User: The target is a DUF4177 domain-containing protein from a Flavobacteriales bacterium.

Target sequence: MAQTRPAPKKAVDRKPATKDNIRQEKPTVYSYMIMEVVEVKSKKEPTVLQFKFESLDRRISDKYQNSFKNVKTVIDALNKLGQRGWELVSVENRRYFLKNKFVAKRP

Starting antibody Fv, numbered sequentially along each chain: VH: QVQLVQSGAEVKKPGSSVKVSCKAFGGSSDVYYVSWVRQAPGQGLEWMGRILRVYDTTNYAQKFQGRVTLIADKSTNTAYMELSSLRSEDTAVYYCAGDGVTEDDDIEQIWGQGTMVTVSS VL: DIQMTQSPSSLSASVGDRVTITCRASQGIFNLLAWYQQKPEKAPKSLIYAASTLQSGVPSRFSGSGSGTDFTLTISSLQPEDFATYYCQQLLSEPYTFGGGTKVEIK

Folding the sequences together gives this model.
Amino acid sequence: MAQTRPAPKKAVDRKPATKDNIRQEKPTVYSYMIMEVVEVKSKKEPTVLQFKFESLDRRISDKYQNSFKNVKTVIDALNKLGQRGWELVSVENRRYFLKNKFVAKRP
Amino acid sequence: QVQLVQSGAEVKKPGSSVKVSCKAFGGSSDVYYVSWVRQAPGQGLEWMGRILRVYDTTNYAQKFQGRVTLIADKSTNTAYMELSSLRSEDTAVYYCAGDGVTEDDDIEQIWGQGTMVTVSS
Amino acid sequence: DIQMTQSPSSLSASVGDRVTITCRASQGIFNLLAWYQQKPEKAPKSLIYAASTLQSGVPSRFSGSGSGTDFTLTISSLQPEDFATYYCQQLLSEPYTFGGGTKVEIK
Repeated sequence: MAQTRPAPKKAVDRKPATKDNIRQEKPTVYSYMIMEVVEVKSKKEPTVLQFKFESLDRRISDKYQNSFKNVKTVIDALNKLGQRGWELVSVENRRYFLKNKFVAKRP
Repeated sequence: QVQLVQSGAEVKKPGSSVKVSCKAFGGSSDVYYVSWVRQAPGQGLEWMGRILRVYDTTNYAQKFQGRVTLIADKSTNTAYMELSSLRSEDTAVYYCAGDGVTEDDDIEQIWGQGTMVTVSS
Repeated sequence: DIQMTQSPSSLSASVGDRVTITCRASQGIFNLLAWYQQKPEKAPKSLIYAASTLQSGVPSRFSGSGSGTDFTLTISSLQPEDFATYYCQQLLSEPYTFGGGTKVEIK
């Protein structure tokens, strides 16, 4: 019976834990950003949208502020944010709350 | 590559104003964020304020609030810093520092060469 | 305002030395810290942002570490062109204050 081919139907086979086998786990860290959709009204032109960004790191939100200056729709904005790894968490009064995964580096 | 070129040195009397320009040249990157930093002779760096050119949003260090005005001129790709009510302790080199985005979506910061402003009677 | 304390204020070193400069924030600033190099009569040059990310074109002998309140700039093998004054800057909240600088001189 020493060399059976079939895998057990319920496998509870575990290697003994040793210090050498224990792997360090990296915590999942999220950063957050808010996108605000602002309507810009004009007497002679259709209403257009602007996208304003807020984050703890102002360099990041200012970068997005510039990168999204020519974006015209919320859907296009969300798709571009998704391409950069931002997930929509919630929406309140034209404020879109976003999170992004950030893997902490081990020393 | 984007370069920032500042206006030339100025000698000013106490109580007057100075306006320093910072013009962006070259590169495909749009310089969208300009901060202003000064350095008195033999001293360290001092942050004065910044302007986000997209919507002309400005923020100033409280020390300069009411005396400094930052301006962006999108048509000439030029930022300006105006400092009023000059005193002798405003004698310093004034730097602009601009942020742009590389093709890899990274932030790149470029500094102007500096503008010496001397305030003396 | 967040105060940034650099140490030492000056140091003397020889070509090939390992140089360590520290910067301490008066409150936690996460990793929102940048390092700059300035040579006499020249504009500052950006070296490191986000505490540890080298700016493009910066030699790999430069490295940054730290988070929270305590940060370190290390030059692994000092070169003749590295004699300069080094500044840290916090980027958490305005005014984005600089440290007092560390002058690295030839011995």

Advisor: All structures and effects on binding here are computed, not measured, and may be mistaken.

User: What happens with isoleucine in place of VH Tyr32 and phenylalanine in place of VH Tyr55?

Advisor: Tyr32, in CDR-H1, lies against the target's helical Asp62, Lys63 and Asn66, while Tyr55, in CDR-H2, meets target Gln50 and Gln65. This variant is less likely to bind, by the model, and has no reliable placement. Losing either the ring at 32 or the hydroxyl at 55 could be responsible.

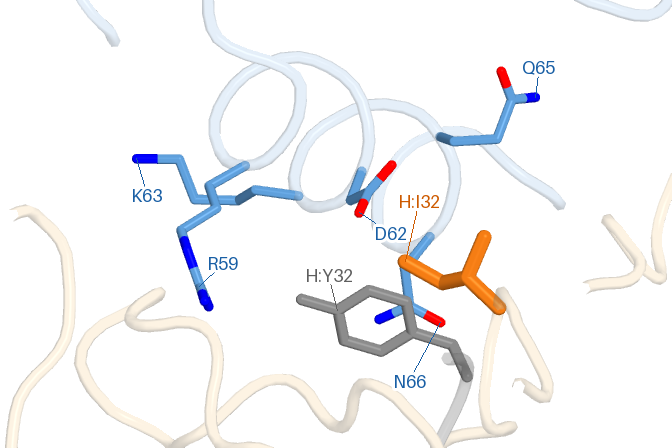
Isoleucine (orange) in place of VH Tyr32 (gray), with target residues including Asp62, Lys63 and Asn66 in blue. Throughout, dashed lines are the polar contacts of just the one model drawn; the text counts only contacts that most of the models share.

User: And phenylalanine in place of VH Tyr32, with lysine in place of VL Leu92?

Advisor: Tyr32 has those same three partners, and Leu92, in CDR-L3, touches target Leu56. The modelled interface improves, making this the best design so far. Phe32 keeps all three contacts, so the hydroxyl seems dispensable. Lys92 finds no lasting partner, and VH Tyr33 slips off target Asp62. The contacts don't explain the gain, and both mutations carry forward.

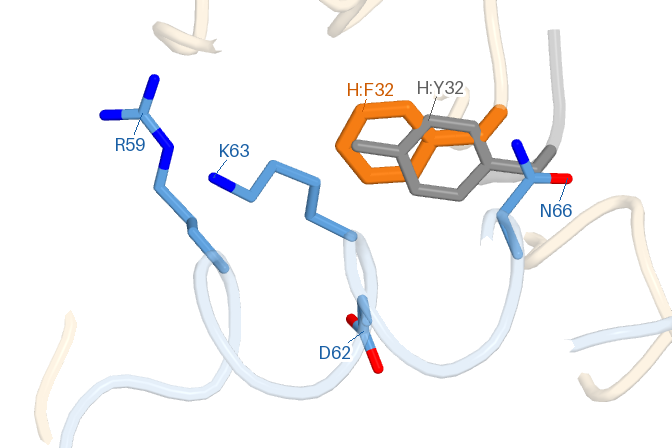
Phenylalanine in place of VH Tyr32, beside target Arg59, Asp62, Lys63 and Asn66.

User: What about tyrosine in place of VH Ile107?

Advisor: Ile107, in CDR-H3, nestles against target Arg59, Ile60 and Lys63. The variant is expected to be a much weaker binder than the best design so far. No dependable pose emerges, possibly because a long, rigid ring cannot fit where the compact isoleucine sits.

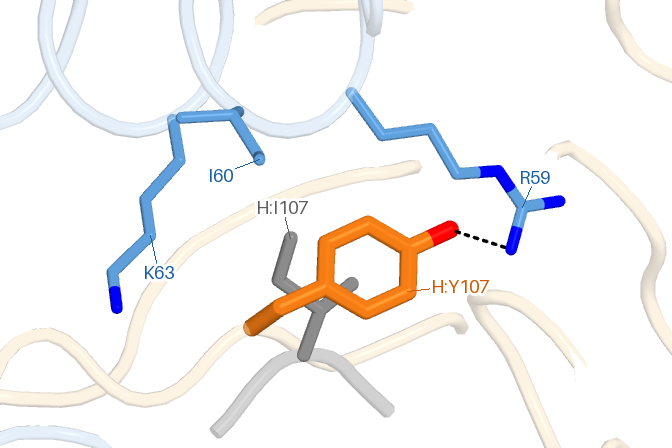
Tyrosine in place of VH Ile107, near target Arg59, Ile60 and Lys63.

User: Tryptophan in place of VH Asp99, with glutamate in place of VH Ile107?

Advisor: Asp99, also in CDR-H3, forms a salt bridge with target Arg59, which Ile107 touches too. The pair is predicted to be strongly deleterious, leaving the pose uncertain. Removing an ion pair and putting charge into a hydrophobic contact are both plausible costs.

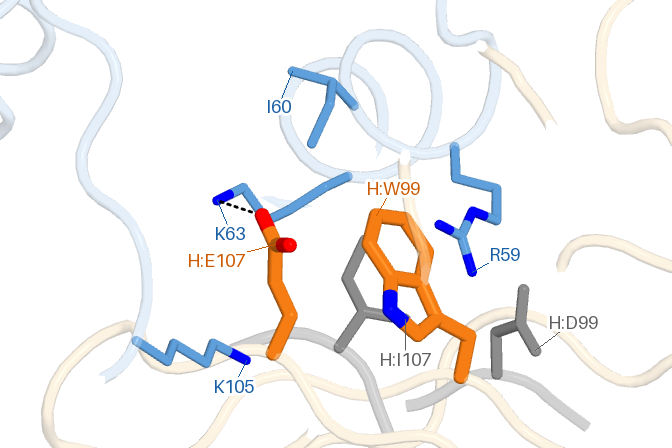
Tryptophan in place of VH Asp99 and glutamate in place of VH Ile107, with target Arg59, Ile60, Lys63 and Lys105.

User: How does tryptophan in place of VH Phe32 fare?

Advisor: Phe32 rests on target Asp62, Lys63 and Asn66. By the model, this variant is far less likely to bind. Its contacts are unresolved, but the double ring may be too bulky for a spot that accommodates phenylalanine or tyrosine.

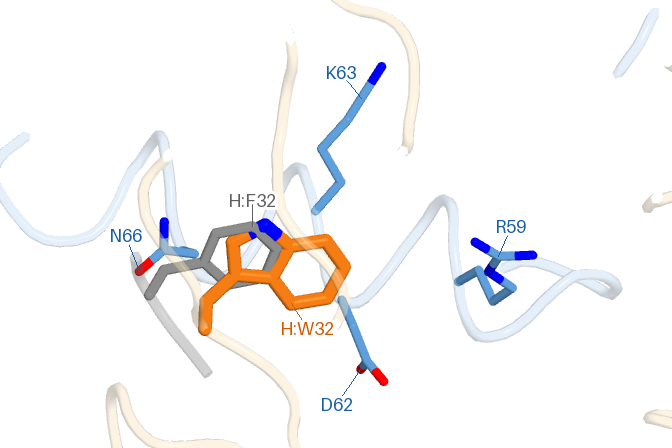
Tryptophan in place of VH Phe32, beside target Asp62, Lys63 and Asn66.

User: What of glycine in place of VH Asp30 and lysine in place of VH Arg50?

Advisor: Asp30, in CDR-H1, hydrogen-bonds to target Asn66, and Arg50, in CDR-H2, sits near the similarly charged target Arg58. A much weaker binder is expected, with no trustworthy pose. Glycine cannot make that side-chain bond and may loosen the loop, though either mutation could contribute.

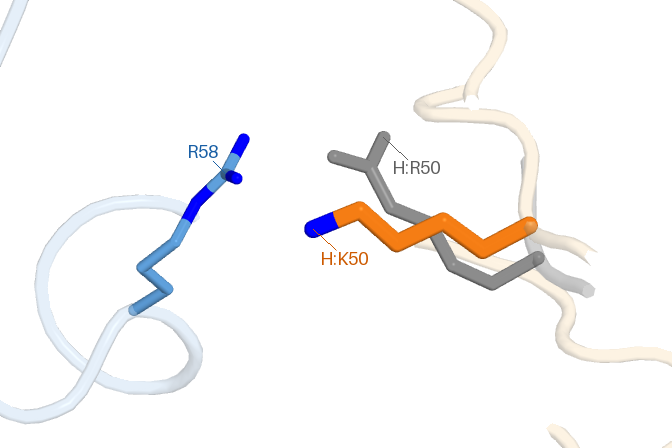
Lysine in place of VH Arg50, near target Arg58.

User: And lysine in place of VH Arg50 alone?

Advisor: Arg50 again starts beside target Arg58. The mutation is predicted to be deleterious, though less so than the pair, suggesting that glycine adds its own cost. Lys50 remains near that positive charge and forms a salt bridge with target Asp62, which VH Tyr33 also touches again. These added contacts leave the decline unexplained.

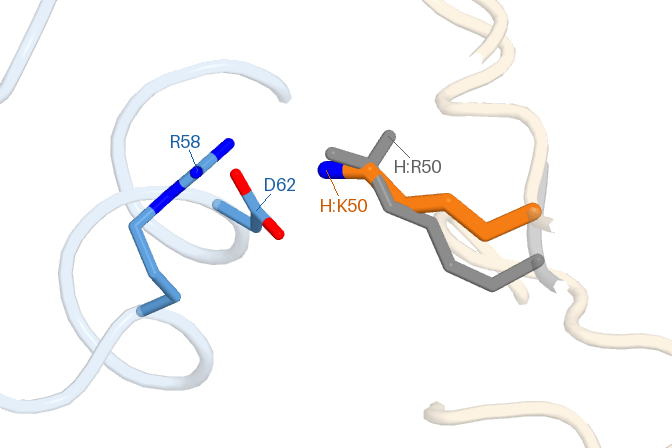
Lysine in place of VH Arg50, with target Arg58 and Asp62.

User: What does tryptophan in place of VH Ile107 do?

Advisor: It replaces the branched side chain lying against target Arg59, Ile60 and Lys63. Binding becomes far less likely, by the model, and the antibody has no clear placement. As with tyrosine, a poor fit against the helix seems likely.

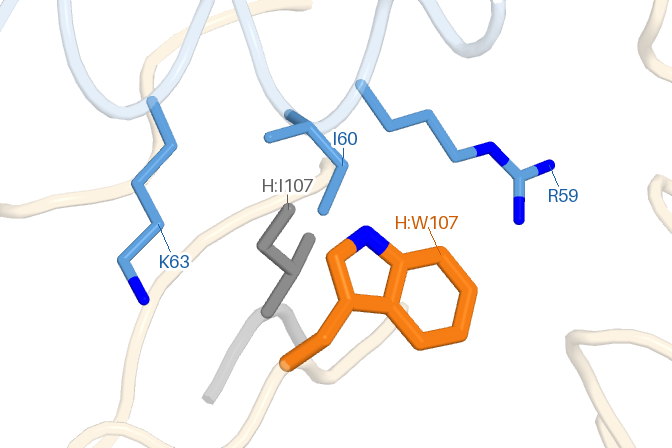
Tryptophan in place of VH Ile107, near target Arg59, Ile60 and Lys63.

User: Lysine in place of VH Asp30, plus arginine in place of VL Phe30?

Advisor: VH Asp30 bonds to target Asn66, and VL Phe30, in CDR-L1, covers Leu56 in a target loop. The combination is predicted to be highly deleterious, and no convincing pose results. It may sacrifice hydrophobic packing while adding positive charge near a site already rich in lysine and arginine.

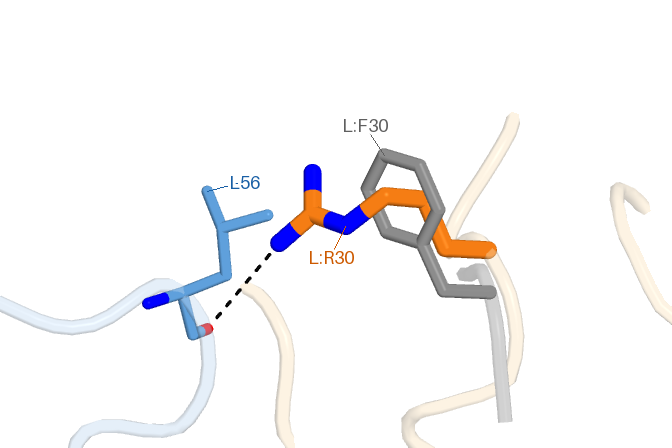
Arginine in place of VL Phe30, beside target Leu56.

User: How about phenylalanine in place of VL Tyr49 and asparagine in place of VL Tyr96?

Advisor: Tyr49, in the framework, only grazes target Arg59, as Tyr96, in CDR-L3, does target Arg58. This variant is expected to be a stronger binder and becomes the best design so far. Phe49 settles against Arg59, while Asn96 makes no persistent contact. Dropping the hydroxyl may let the ring lie closer to the arginine, but the two mutations' effects cannot be separated.

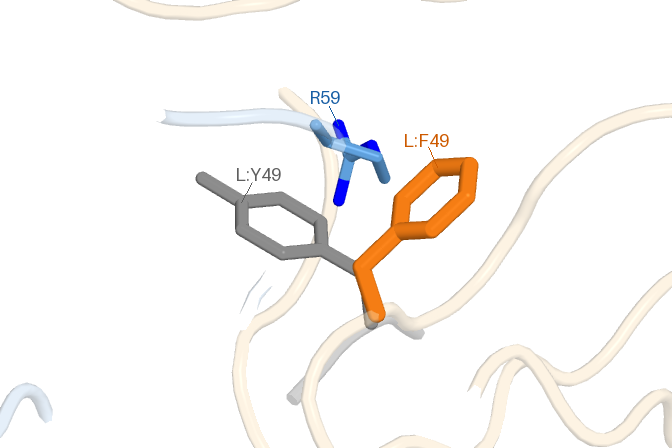
Phenylalanine in place of VL Tyr49, beside target Arg59.

User: Isoleucine in place of VH Leu52, with lysine in place of VL Leu32?

Advisor: Leu52, in CDR-H2, contacts target Asp62, and Leu32, in CDR-L1, contacts target Leu56 and Asp57. The model makes this variant much less likely to bind and cannot place it reliably. Lysine might pair with Asp57 but probably suits Leu56 poorly, and isoleucine's different branching could also disturb the fit.

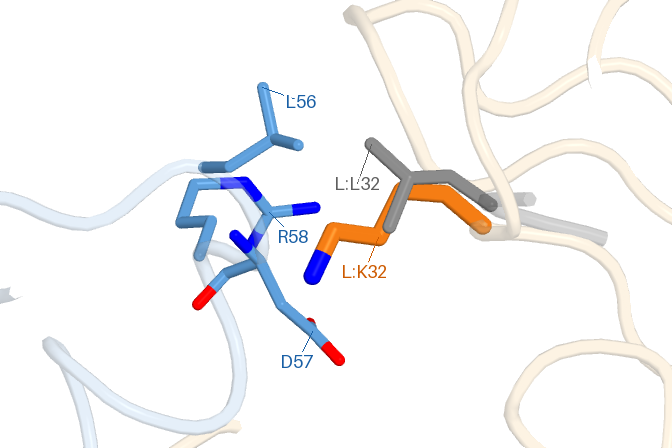
Lysine in place of VL Leu32, laid onto the earlier design's pose, with target Leu56, Asp57 and Arg58.

User: What happens with alanine in place of VH Tyr33?

Advisor: Tyr33, in CDR-H1, just brushes target Asp62. The mutation is predicted to be beneficial and joins the best design so far. Ala33 has no stable contact itself, but VH Arg50 gains a salt bridge to target Asp62, VH Asn59 hydrogen-bonds to target Arg58, and VH Asp106 meets target Lys105. Removing a bulky, little-used ring probably lets other residues reach the target.

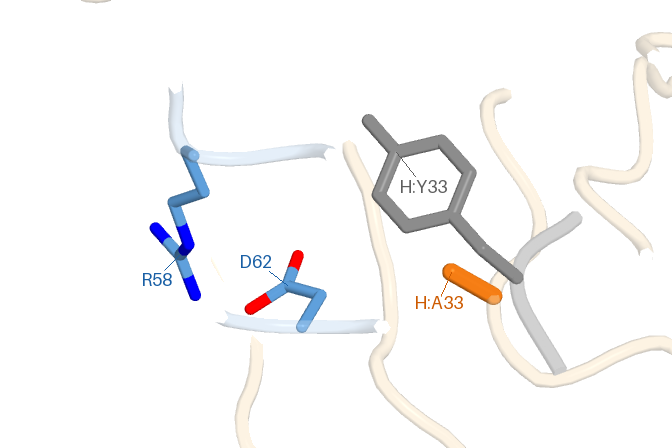
Alanine in place of VH Tyr33, near target Arg58 and Asp62.

User: And phenylalanine in place of VH Leu52?

Advisor: Leu52 now touches target Asp62 and Gln65. The modelled interface deteriorates. Phe52 keeps both partners, and VH Tyr55 gains a hydrogen bond to target Gln65 but leaves target Gln50. The new contacts of VH Asn59 and Asp106 also vanish, suggesting that the larger ring shifts the wider interface.

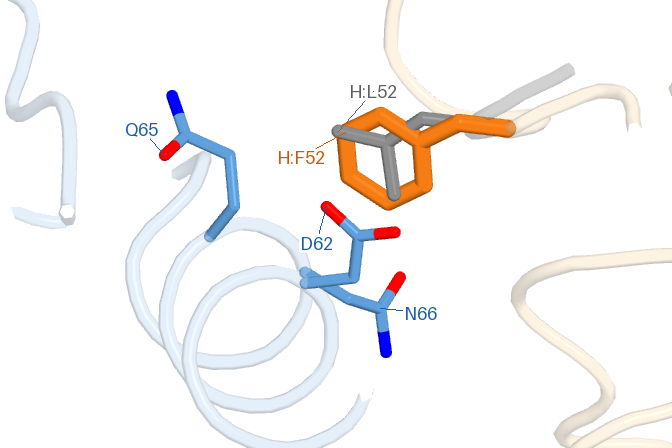
Phenylalanine in place of VH Leu52, beside target Asp62, Gln65 and Asn66.

User: Leucine in place of VH Val54, with glycine in place of VH Asp56?

Advisor: In CDR-H2, Val54 sits against target Gln65 and Asn66, while Asp56 has no regular partner. The expected result is a weaker binder. Leu54 keeps Gln65 but trades Asn66 for target Lys69. VH Tyr55 loses target Gln50 and Gln65, and VH Asn59 loses its hydrogen bond. The longer side chain or the more flexible backbone may displace the loop.

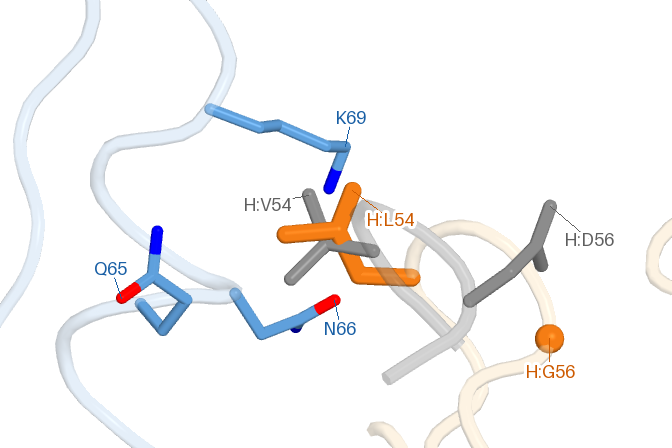
Leucine in place of VH Val54 and glycine in place of VH Asp56, with target Gln65, Asn66 and Lys69.

User: What about histidine in place of VH Ile107?

Advisor: Ile107 still spans target Arg59, Ile60 and Lys63. The modelled interface deteriorates sharply. His107 retains only Arg59, and VH Asn59 and Asp106 lose contacts too. A flat, polar ring apparently cannot reproduce isoleucine's aliphatic packing.

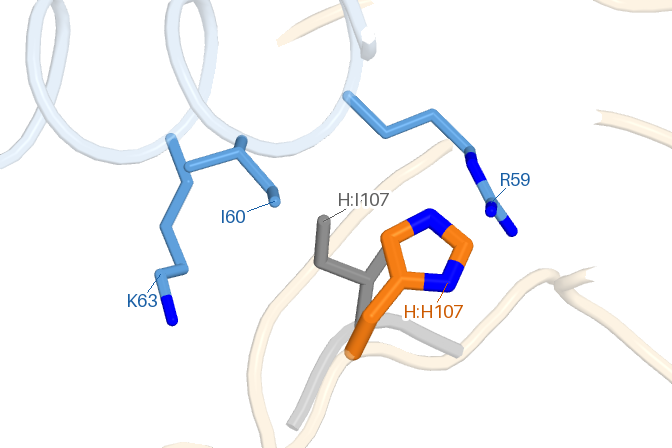
Histidine in place of VH Ile107, near target Arg59, Ile60 and Lys63.

User: Phenylalanine in place of VH Leu52, together with glycine in place of VH Asp56?

Advisor: Leu52 lies on target Asp62 and Gln65, and Asp56 makes no lasting contact. This variant is far less likely to bind, by the model. Phe52 holds both partners and Gly56 has none, while target Arg59 gains a salt bridge with VH Asp99 but loses VL Phe49. The drop exceeds that with Phe52 alone, so Asp56 may help maintain the loop's shape.

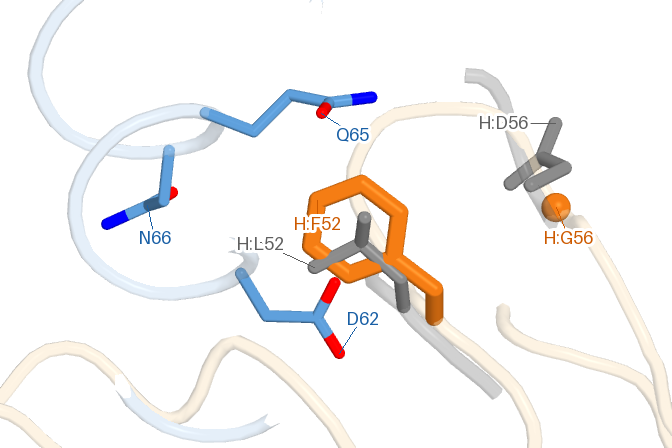
Phenylalanine in place of VH Leu52 and glycine in place of VH Asp56, with target Asp62, Gln65 and Asn66.

User: And phenylalanine in place of VH Leu52, with leucine in place of VL Lys92?

Advisor: Leu52 meets target Asp62 and Gln65, whereas Lys92 has no consistent partner. The pair is predicted to be deleterious. Phe52 preserves the local contacts and Leu92 only skims target Leu56, while packing is lost between VH Asp106 and target Lys105 and between VL Phe49 and target Arg59. Restoring leucine does not appear to offset the ring at 52.

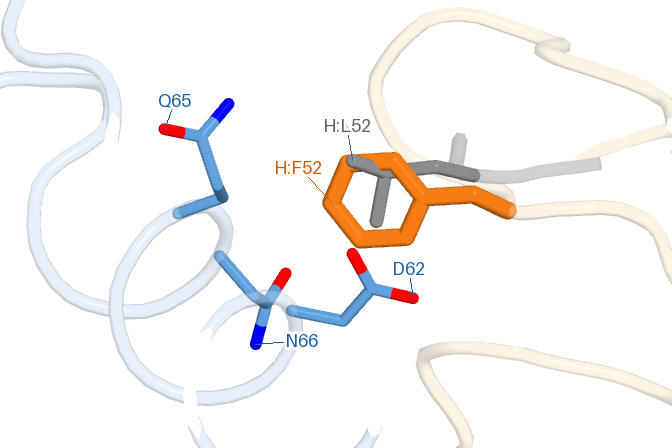
Phenylalanine in place of VH Leu52, near target Asp62, Gln65 and Asn66.

User: Which design comes out best overall?

Advisor: The best overall is: VH: QVQLVQSGAEVKKPGSSVKVSCKAFGGSSDVFAVSWVRQAPGQGLEWMGRILRVYDTTNYAQKFQGRVTLIADKSTNTAYMELSSLRSEDTAVYYCAGDGVTEDDDIEQIWGQGTMVTVSS VL: DIQMTQSPSSLSASVGDRVTITCRASQGIFNLLAWYQQKPEKAPKSLIFAASTLQSGVPSRFSGSGSGTDFTLTISSLQPEDFATYYCQQLKSEPNTFGGGTKVEIK

In VH it has phenylalanine in place of Tyr32 and alanine in place of Tyr33. In VL it has phenylalanine in place of Tyr49, lysine in place of Leu92 and asparagine in place of Tyr96. It is expected to be a much stronger binder than the starting design, with moderate confidence in its modelled interface.

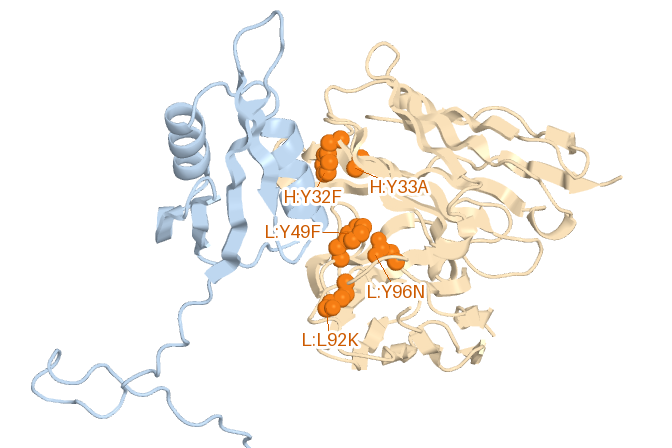
The final complex, with the target pale blue, the binder pale orange and the mutated side chains as orange spheres.

User: What does this target want from a binder?

Advisor: The predictions favor closely fitting hydrophobic side chains along the target's helical stretch from Arg58 to Asn66. That means isoleucine at VH 107, phenyl rings at VH 32 and VL 49, and modest aliphatic residues at VH 52, 54 and 101. VH Tyr55 extends the contact to target Gln50 and Lys52, while VL Phe30 and Leu32 cover target Leu56.

Around these, they favor acids facing the target's positive charges: VH Asp105 with Lys63 and Arg84, VH Asp106 with Lys105, and VL Glu94 with Arg58. A small residue at VH 33 appears to help VH Arg50 reach target Asp62 and VH Asn59 reach target Arg58.

The predictions argue against rings at VH 107 or 52, tryptophan at VH 32 and lysine at VH 50. Less certainly, since the evidence comes from paired mutations, they also disfavor glycine at VH 30 or 56 and positive charges at VL 30 or 32.